# Reading a Binding Interface: A Minibinder Against a DinB-Family Protein

The target is a bacterial DinB-family protein, possibly one domain of a longer chain. The binder is a minibinder of 86 residues.

Target sequence: MNKTAMMEMWEQVRLAAGIALRAVEALPADRLDAHPIRDMRTPRELVVHMFATIRAFAEGALSGEIKAGHDAVPAGVTTRDELVAWCRATWDAANRAVTATTDAHATAMVKTPWGVTFPGIACIGAAHTELLHHRGQLYAYLRQLGVEPPMLWDIANSAPEFRPRQAAQA

Starting binder sequence: MFYFDSPLKYIHFQMLIGHARYILQKNPDITFEEFLEESNKAMDKMVEYFRKNGFGDPDMKNYKFSDEEKEYFEQTLKELFDEFNS

Computed backbone of the complex, before any changes:
């Protein structure tokens, strides 16, 4: 079933996003607007891009359109704690959108601001790849800022909404 | 098997192929020449968008498909066109 396959892909996004959030929590609170790597996004800009992109693709799969400018840094998100809370809220919105999709949404074409259309299930695949790509960048940022990143497979210690489901053990 | 120089480029390629399927579905009488032209326009628009909107990521500032990647794209479009019109 196309919805089932999409939810399996979304589970991989969920587990990866939990580790990404751990990396956000490891950022030095006073370095969110630094440039750890020349000519790249600040940590704030990168984190916003990471989570906003997940949401934009998830909501696009439901609505049929990905909106331009989805990764603008939100007003009123200043501190690292506010950024973490914003990431969790953004994930919750994305998760509600994917959960609301149907088999029809998985095969329906999604309009993008970059001039192409592609199926809803491919939006979820793209969200996964974008997240992994930028999570790698965030890990490099942490090293440049003198921080050891979280262990990549430590998923049991992610925030509750990102932890492995207990039923998978059965 | 063809390998792109990044996972990001592979996903963007898959977006372009998905769009090419859409062009064929919407335009069942399209000629191959027209299909190729429309598909290449989509690639150009996508590349331009990401160059403009990827500031702070050096790879996006200079984002492009190589000649080899474009050749593979056109080969894939030909296969898709032939399959759709068989």
């Amino acid at each position: 079933m196309n919805k089932t396959a999409m939810m399996e892909m979304w589970e991989q996004v969920r587990l990866a996003a939990g580790i990404a959030l751990r990396a956000v929590e490891a950022l030095p609170a006073d370095r969110l607007d630094a440039h750890p790597i020349r000519d790249m996004r600040t940590p704030r800009e990168l984190v916003v891009h990471m989570f906003a992109t997940i949401r934009a693709f998830a909501e696009g799969a439901l609505s049929g359109e990905i909106k331009a400018g989805h990764d603008a840094v939100p007003a009123g998100v200043t501190t690292r704690d506010e950024l973490v809370a914003w990431c969790r809220a953004t994930w919750d919105a994305a998760n509600r959108a994917v959960t609301a999709t149907t088999d029809a949404h998985a095969t329906a074409m999604v309009k993008t601001p970059w001039g192409v259309t592609f199926p809803g299930i491919a939006c979820i695949g793209a969200a996964h790849t974008e997240l992994l790509h930028h999570r790698g960048q965030l890990y490099a940022y942490l090293r440049q800022l003198g921080v050891e990143p979280p262990m990549l497979w430590d998923i049991a210690n992610s925030a509750p909404e990102f932890r492995p489901r207990q039923a998978a053990q059965a | 098997m063809f390998y792109f120089d990044s996972p990001l480029k592979y996903i963007h390629f898959q977006m372009l192929i998905g769009h090419a399927r859409y062009i064929l579905q919407k335009n069942p009488d399209i000629t191959f020449e027209e299909f190729l032209e429309e598909s290449n326009k989509a690639m150009d628009k996508m590349v331009e968008y990401f160059r403009k909107n990827g500031f702070g990521d050096p790879d996006m500032k200079n984002y492009k498909f190589s000649d080899e990647e474009k050749e593979y794209f056109e080969q894939t479009l030909k296969e898709l066109f032939d399959e759709f019109n068989s």

Every structure and every binding outcome below is a computer prediction; nothing here has been measured in a laboratory.

The target's site has three parts. One is a helical face that includes Ala122, Ala126, Thr129, Glu130, His133 and Gln137. The second is a strand region, Gly115 to Pro119, with Met109 nearby and the loop residues Pro113 and Trp114 beside it. The third is a loop around Asp39, Met40 and Arg41.

In the starting model, the binder's helix 1 meets the first two parts. Its Ile11 lies against target Ala126 and Thr129, Met15 against Trp114 and Phe118, and Tyr22 against Met109, while His19 hydrogen-bonds with Thr117. Helix 2 brings Met46, Tyr49 and Phe50 to target Trp114. In the loop that follows, binder Asp57 hydrogen-bonds to target Gln137 and Pro58 rests on Met40.

Each trial changes the working design, meaning the best version so far. Try to answer each problem before reading its solution.

## Trial 1: His19→Phe and Ala42→Met

Problem: If we make the replacements His19→Phe in helix 1 and Ala42→Met in helix 2, do we lose affinity?

Solution: Yes, predicted affinity falls, and the starting design remains the working design. His19 had rested on target Val116 and formed several hydrogen bonds with Thr117, while Ala42 only grazed the strand region. The variant has no reliably modelled placement, so its new contacts cannot be read. One likely factor is that phenylalanine's side chain cannot hydrogen-bond as histidine's does, though Met42 may share the blame.

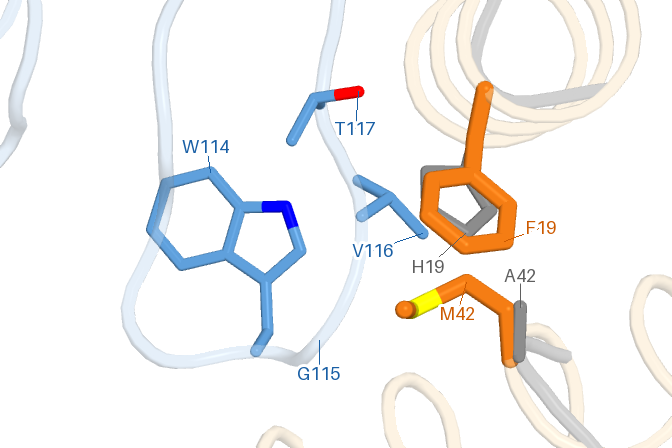
His19→Phe and Ala42→Met laid onto the earlier design's pose, with the old side chains in gray, the new ones in orange and target Trp114, Gly115, Val116 and Thr117 in blue. Here and below, any dashes link polar atoms that lie close in one sampled model; the discussion ignores those that don't recur across predictions.

## Trial 2: Ile11→Glu and Met15→Gln

Problem: If we swap in the variant with Ile11→Glu and Met15→Gln, both in helix 1, does the binder hold onto the target any differently?

Solution: Yes, it is predicted to hold on better, and both replacements are carried forward. Gln15 still lies against target Trp114 and Phe118, as Met15 did, and adds a hydrogen bond to Trp114. Glu11 keeps Ala126 but loses Thr129, and sits near the like-charged Glu130. The polar side chain at 15 plausibly helps by adding a bond without giving up packing, but the two replacements were not separated.

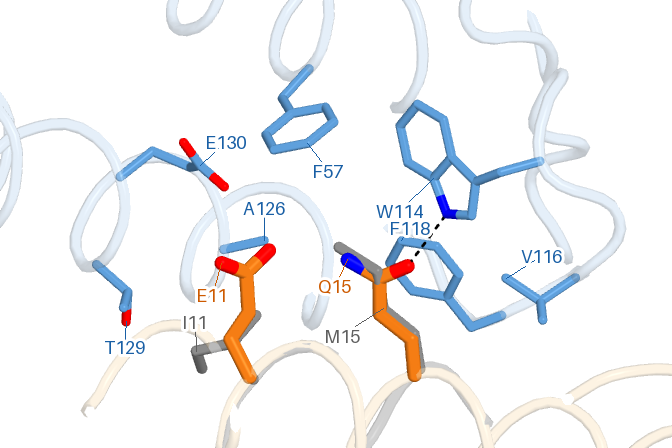
Met15→Gln and Ile11→Glu beside target Phe57, Trp114, Val116, Phe118, Ala126, Thr129 and Glu130.

## Trial 3: Glu11→Gln, Leu16→Met and Ala42→Ser

Problem: True or false: the replacements Glu11→Gln, Leu16→Met and Ala42→Ser strengthen binding to the target.

Solution: False; predicted binding is essentially unchanged, and the working design stays as it was. Gln11 removes the negative charge near target Glu130, but now only grazes Thr129. Met16 and Ser42 make the same slight contacts as the residues they replace. Elsewhere, binder Leu8 loses its packing on target Glu130 and His133. Perhaps relief from like charge is offset by these losses; the combined result cannot settle it.

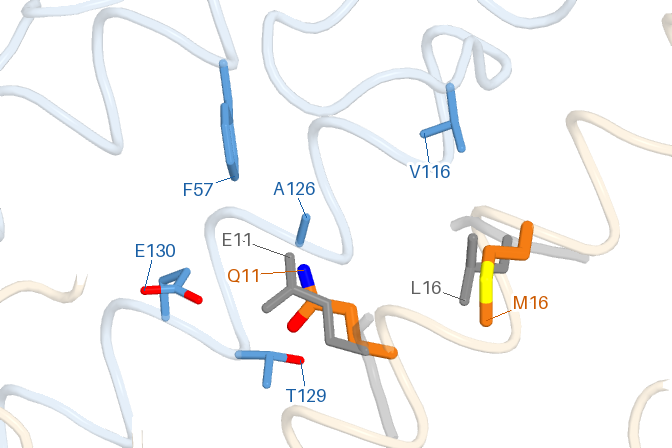
Glu11→Gln and Leu16→Met beside target Phe57, Val116, Ala126, Thr129 and Glu130.

## Trial 4: Ala42→Gln, Phe50→Trp and Gly56→Asp

Problem: Does the variant with Ala42→Gln and Phe50→Trp in helix 2, and Gly56→Asp in the loop after it, represent an improvement in binding to the target?

Solution: No, it is a predicted regression, and none of the three is kept. Before the change, Phe50 lay against target Trp114, Ala42 touched Gly115 and Val116 lightly, and the backbone of Gly56 hydrogen-bonded to Arg41 and His134. The variant's pose is too uncertain to show what replaced these contacts. All three new side chains are larger, so crowding is a reasonable suspicion, but no single one can be blamed.

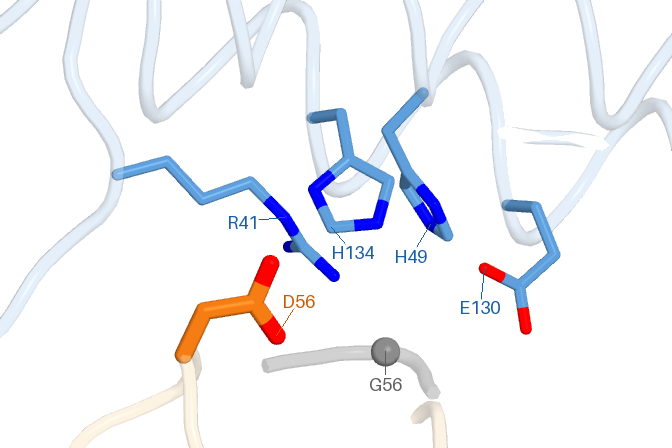
Gly56→Asp laid onto the earlier design's pose, near target Arg41, His49, Glu130 and His134.

## Trial 5: Tyr22→Gln and Tyr49→Trp

Problem: Do Tyr22→Gln in helix 1 and Tyr49→Trp in helix 2 undermine what the working design already does well against the target?

Solution: No, the variant keeps pace in the predictions, though without a gain, so the working design stands. Trp49 lies against target Pro113 and Trp114 just as Tyr49 did, which fits one aromatic side chain standing in for another. Gln22 keeps Met109 but gives up Thr117. Binder Leu8 also loses its packing on the target's helix, and His19 loses one hydrogen bond with Thr117, apparently at little net cost.

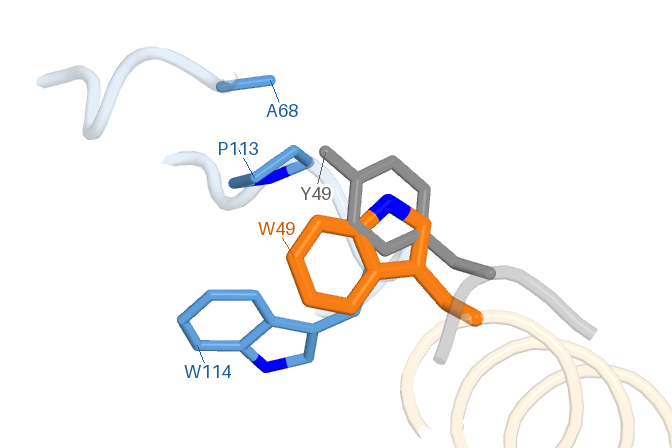
Tyr49→Trp beside target Ala68, Pro113 and Trp114.

## Trial 6: Leu8→Ile and Gly18→Tyr

Problem: Following Leu8→Ile and Gly18→Tyr, both in helix 1, how does the binder compare with the working design in its binding to the target?

Solution: It is predicted to bind far better, and both replacements join the working design. Gly18 had only grazed the target; Tyr18 lies against Phe118, Pro119 and Ala122. Ile8 keeps Leu8's contacts with Glu130 and His133 and adds Thr129. Some packing by binder Gln15 and Phe55 disappears. The likeliest reason for the gain is the new aromatic surface at 18, where glycine had no side chain, but Ile8 arrived with it.

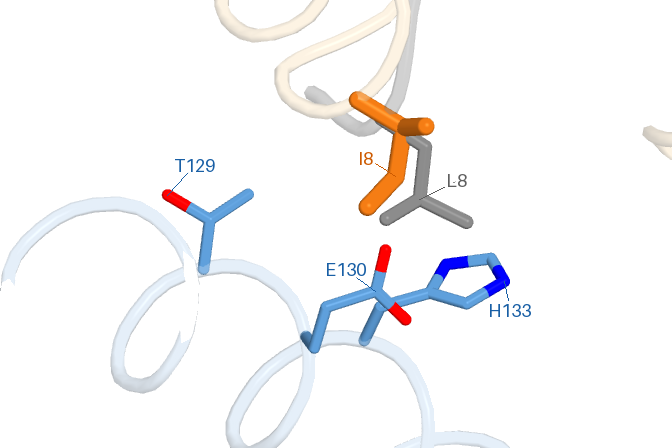
Leu8→Ile beside target Thr129, Glu130 and His133.

## Trial 7: Tyr18→Leu and Lys61→Ala

Problem: If we make the replacements Tyr18→Leu in helix 1 and Lys61→Ala in the loop after helix 2, do we lose affinity?

Solution: No, predicted affinity is kept, but it does not rise, so Tyr18 and Lys61 stay. Leu18 still covers target Phe118 and Pro119, losing only Ala122. Ala61 gives up a slight contact with Asp39, and His19 loses two of its hydrogen bonds with Thr117. Leucine is also hydrophobic, which may be why it serves nearly as well at 18.

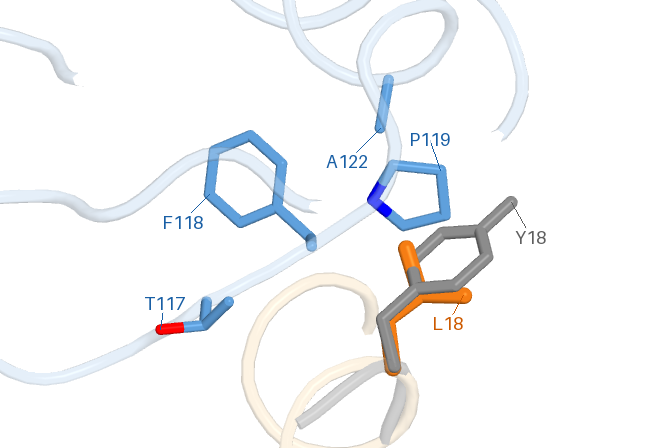
Tyr18→Leu beside target Thr117, Phe118, Pro119 and Ala122.

## Trial 8: Tyr18→Met, Tyr49→Phe and Phe50→Tyr

Problem: If we swap in the variant with Tyr18→Met, Tyr49→Phe and Phe50→Tyr, does the binder hold onto the target any differently?

Solution: Yes, it is predicted to lose hold, and the working design is unchanged. Yet all three new side chains meet the same target residues as before: Met18 meets Phe118, Pro119 and Ala122, Phe49 meets Pro113 and Trp114, and Tyr50 meets Trp114. The one listed loss is a backbone hydrogen bond between His19 and Thr117. The contacts therefore explain little. The swap at 49 and 50 does move a polar hydroxyl from one position to the other, which may matter.

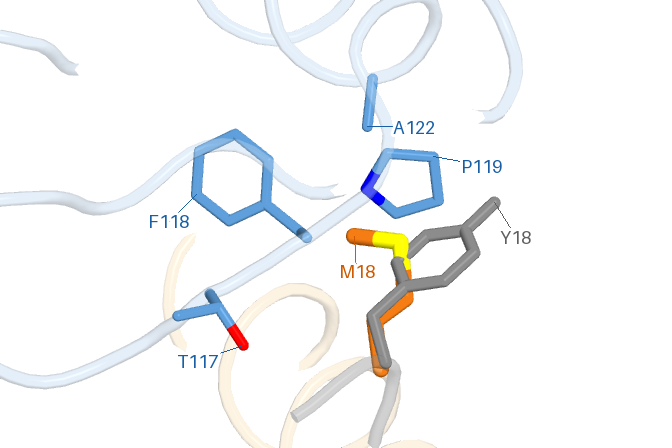
Tyr18→Met beside target Thr117, Phe118, Pro119 and Ala122.

## Trial 9: Tyr18→Val, His19→Val and Phe50→Leu

Problem: True or false: the replacements Tyr18→Val, His19→Val and Phe50→Leu strengthen binding to the target.

Solution: False; binding is predicted to get much weaker, and all three are dropped. They replace the Tyr18 surface against target Phe118, Pro119 and Ala122, the His19 hydrogen bonds with Thr117, and the Phe50 packing on Trp114. The variant has no dependable pose, so what remains is unknown. Valine's side chain cannot hydrogen-bond, a probable handicap at 19, but the three effects are entangled.

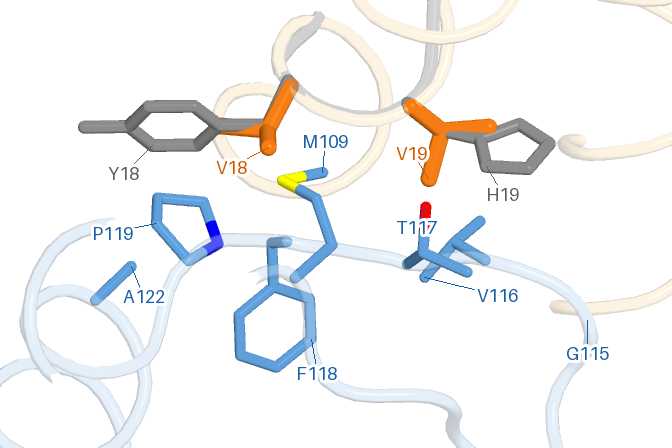
Tyr18→Val and His19→Val laid onto the earlier design's pose, near target Met109, Gly115, Val116, Thr117, Phe118, Pro119 and Ala122.

## Trial 10: Ile8→Ser, Glu11→Thr and Asp59→Leu

Problem: Does the variant with Ile8→Ser and Glu11→Thr in helix 1, and Asp59→Leu in the loop after helix 2, represent an improvement in binding to the target?

Solution: No, it is a predicted regression, and the working design keeps its residues. Ile8 had covered target Thr129, Glu130 and His133; Ser8 reaches none of them steadily. Thr11 trades packing on Ala126 for a slight touch on Thr129, and Leu59 grazes His133 no more firmly than Asp59 did. The small, polar serine probably costs the most, since it offers little hydrophobic surface.

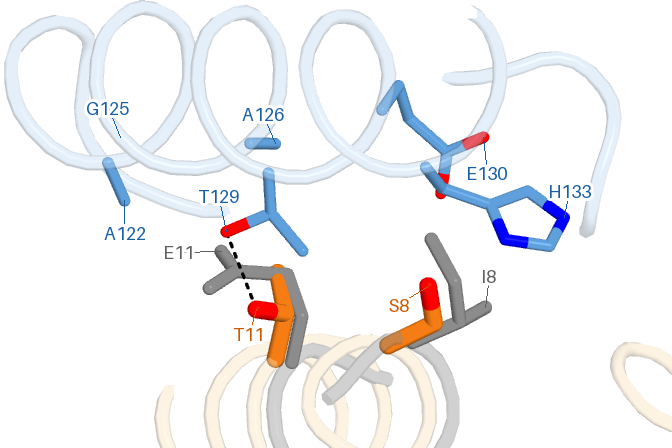
Glu11→Thr and Ile8→Ser beside target Ala122, Gly125, Ala126, Thr129, Glu130 and His133.

## Trial 11: Tyr49→Phe, Phe50→Tyr and Pro58→Ala

Problem: Do Tyr49→Phe, Phe50→Tyr and the loop replacement Pro58→Ala undermine what the working design already does well against the target?

Solution: Yes, they undermine it badly in the predictions, and none is adopted. Phe49 and Tyr50 again keep their predecessors' contacts with target Pro113 and Trp114. Ala58, however, loses the packing on Met40 that Pro58 provided, plausibly because its side chain is smaller. The exchange at 49 and 50 has now accompanied two predicted losses, which casts doubt on it without proving it harmful.

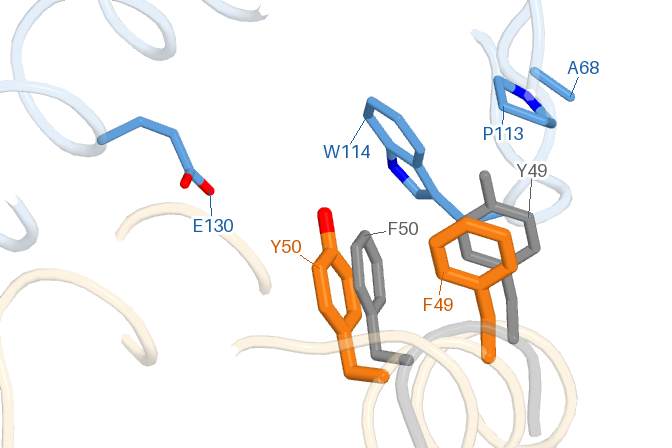
Tyr49→Phe and Phe50→Tyr beside target Ala68, Pro113, Trp114 and Glu130.

## Trial 12: Arg21→Glu, Phe55→Gly and Thr76→Leu

Problem: Following Arg21→Glu in helix 1, Phe55→Gly in the loop and Thr76→Leu in helix 3, how does the binder compare with the working design in its binding to the target?

Solution: It is predicted to bind comparably, so the working design is retained. Positions 21 and 76 have no steady target contact before or after. Phe55 had only grazed target Arg41, and Gly55 hydrogen-bonds to that residue through its backbone. Losing a large side chain that did little here would be expected to cost little.

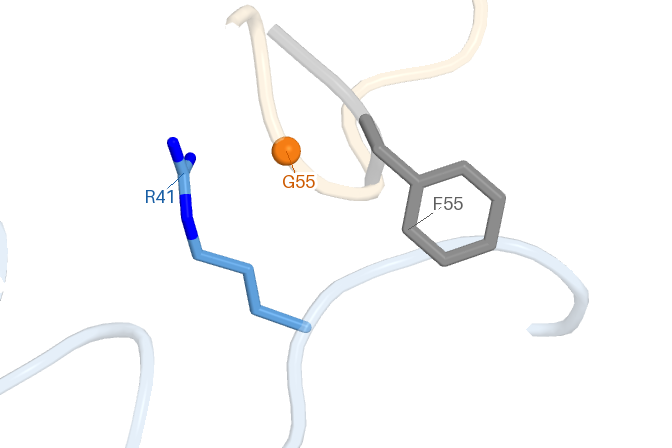
Phe55→Gly beside target Arg41.

## Trial 13: Asp59→Val, Met60→Tyr and Glu83→Asp

Problem: If we make the replacements Asp59→Val and Met60→Tyr in the loop, and Glu83→Asp in helix 3, do we lose affinity?

Solution: No, we are predicted to gain it, and all three are carried forward. Val59 packs against target His133, which Asp59 only grazed. Tyr60 adds a light touch on Glu130, binder Asp57 now also lies against His133, and position 83 stays clear of the target. Hydrophobic surface at 59 is a plausible contributor, though the trial does not isolate it.

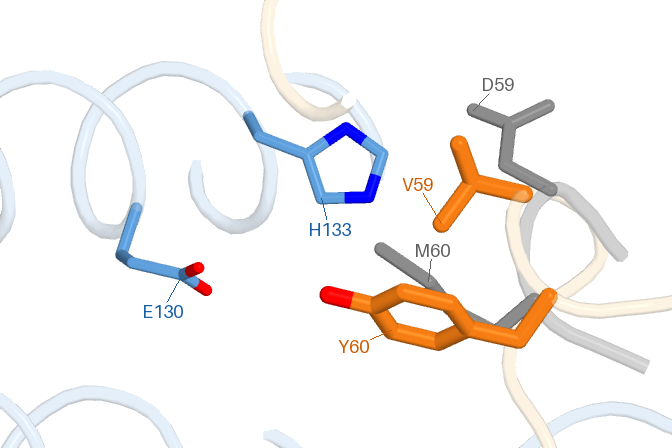
Asp59→Val and Met60→Tyr beside target Glu130 and His133.

## Trial 14: Tyr49→Asn and Phe50→Leu

Problem: If we swap in the variant with Tyr49→Asn and Phe50→Leu, neighbors in helix 2, does the binder hold onto the target any differently?

Solution: Yes, it is predicted to lose much of its hold, and the working design stays. Asn49 still meets target Trp114 but no longer Pro113, and Leu50 has no steady contact where Phe50 had covered Trp114. Binder Asp57 and Val59 also come away from His133. The likely reason is the loss of two aromatic side chains beside the target's tryptophan.

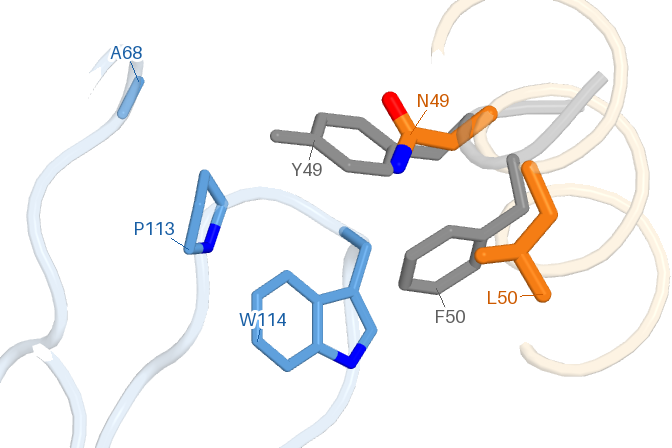
Tyr49→Asn and Phe50→Leu beside target Ala68, Pro113 and Trp114.

## Trial 15: Ile8→Gln, Ala42→Trp and Gly56→Asn

Problem: True or false: the replacements Ile8→Gln, Ala42→Trp and Gly56→Asn strengthen binding to the target.

Solution: False; binding is predicted to get weaker, and nothing is carried forward. Two positions gain contact: Trp42 now packs on target Gly115, and Asn56 both packs on and hydrogen-bonds to Arg41, replacing Gly56's backbone bond. Gln8, however, merely grazes the helix residues that Ile8 had packed against. Polar glutamine is probably a poorer fit for that hydrophobic role, and the added contacts do not make up the difference.

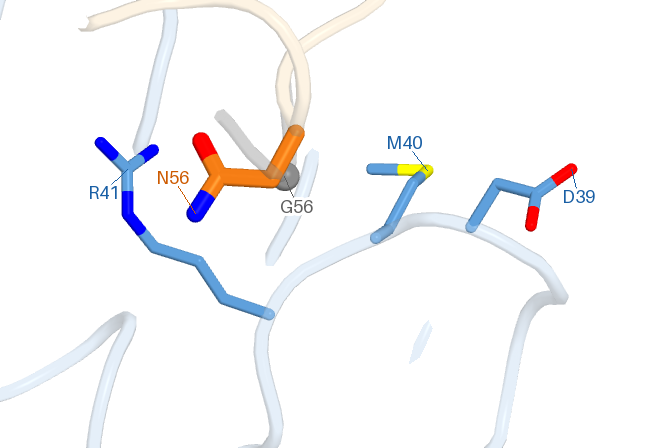
Gly56→Asn beside target Asp39, Met40 and Arg41.

## Trial 16: Gln15→Glu, His19→Thr and Val59→Thr

Problem: Does the variant with Gln15→Glu, His19→Thr and Val59→Thr represent an improvement in binding to the target?

Solution: No, it is a predicted regression, so the working design is unchanged. Glu15 keeps the hydrogen bond to target Trp114 and the packing on Phe118, and adds Val116. Thr59 exchanges packing on His133 for a hydrogen bond. Thr19 holds Val116 and one bond to the backbone of Thr117, but loses His19's other hydrogen bonds there. That loss is the clearest candidate for the decline.

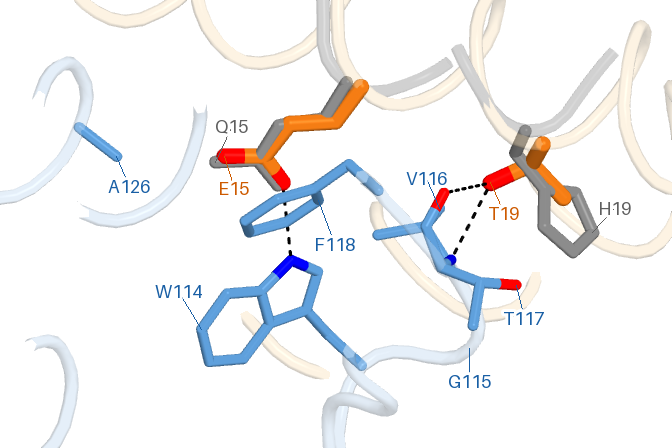
Gln15→Glu and His19→Thr beside target Trp114, Gly115, Val116, Thr117, Phe118 and Ala126.

## Trial 17: Met1→Gly, Phe35→His and Phe55→Gly

Problem: Do Met1→Gly at the chain's start, Phe35→His in helix 2 and Phe55→Gly in the loop undermine what the working design already does well against the target?

Solution: No, the variant builds on it, with better predicted binding, and all three are adopted. Positions 1 and 35 have no steady target contact before or after, and Gly55 grazes target Arg41 as Phe55 did. Nearby, a backbone hydrogen bond to Arg41 passes from binder Gly56 to Gly54. These contacts do not explain the gain.

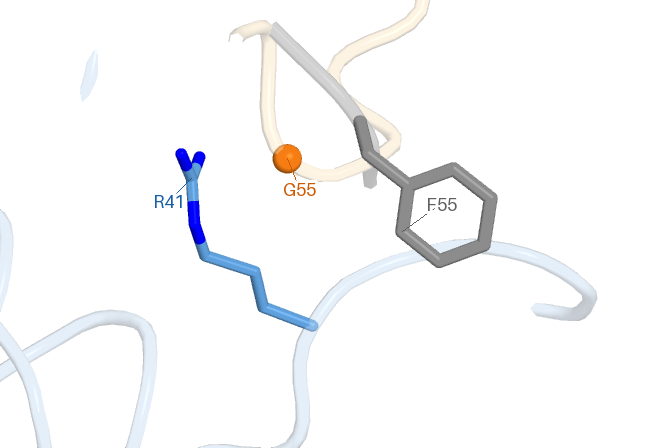
Phe55→Gly beside target Arg41.

## The final design

The working design after Trial 17 is the overall best, and it is predicted to bind far better than the starting design.

Final binder sequence: GFYFDSPIKYEHFQQLIYHARYILQKNPDITFEEHLEESNKAMDKMVEYFRKNGGGDPVYKNYKFSDEEKEYFEQTLKELFDDFNS

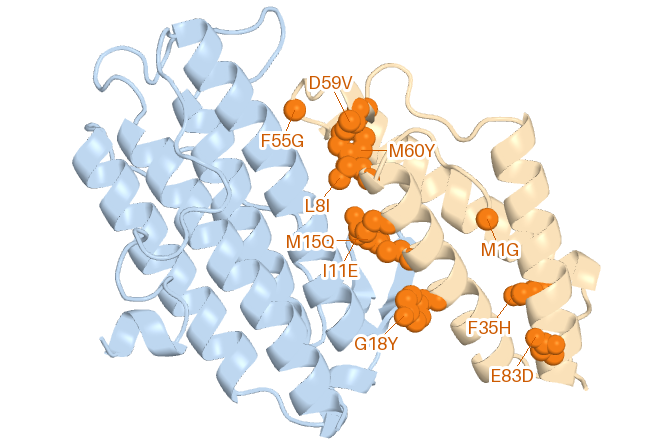
The whole final complex, with the target in pale blue, the binder in pale orange and the side chains that differ from the start as orange spheres.

## What this target wants from a binder

The predictions favor a helix 1 that pairs hydrophobic surface with well-placed polar groups. Position 8 suits an aliphatic side chain against target Thr129, Glu130 and His133; serine and glutamine there both came with losses. Position 18 favors tyrosine against Phe118, Pro119 and Ala122. Leucine nearly matches it, while methionine and valine appeared only in weaker combinations.

Histidine is the best choice seen at 19, where it hydrogen-bonds with target Thr117; phenylalanine, valine and threonine all came with declines. Glutamine at 15 can both pack and bond to Trp114. Position 11 looks more tolerant, as glutamate and glutamine fared about equally.

On helix 2, the predictions favor aromatic residues at 49 and 50 beside Trp114. Tryptophan seems acceptable at 49, but phenylalanine is the safest choice at 50. Position 42 is best kept small: serine was tolerated, while methionine, glutamine and tryptophan all came in losing groups.

In the loop, keep Asp57, which forms a modelled salt bridge with target Arg41, and Pro58, which covers Met40. Valine suits 59, against His133. Glycine is tolerated at 55 and preferable at 56, where aspartate and asparagine accompanied losses.

Most replacements were tried in groups, so these are leanings rather than rules. What to avoid, on this evidence, is trading away hydrophobic cover at 8, the hydrogen bonds of His19, or the aromatic pair facing Trp114.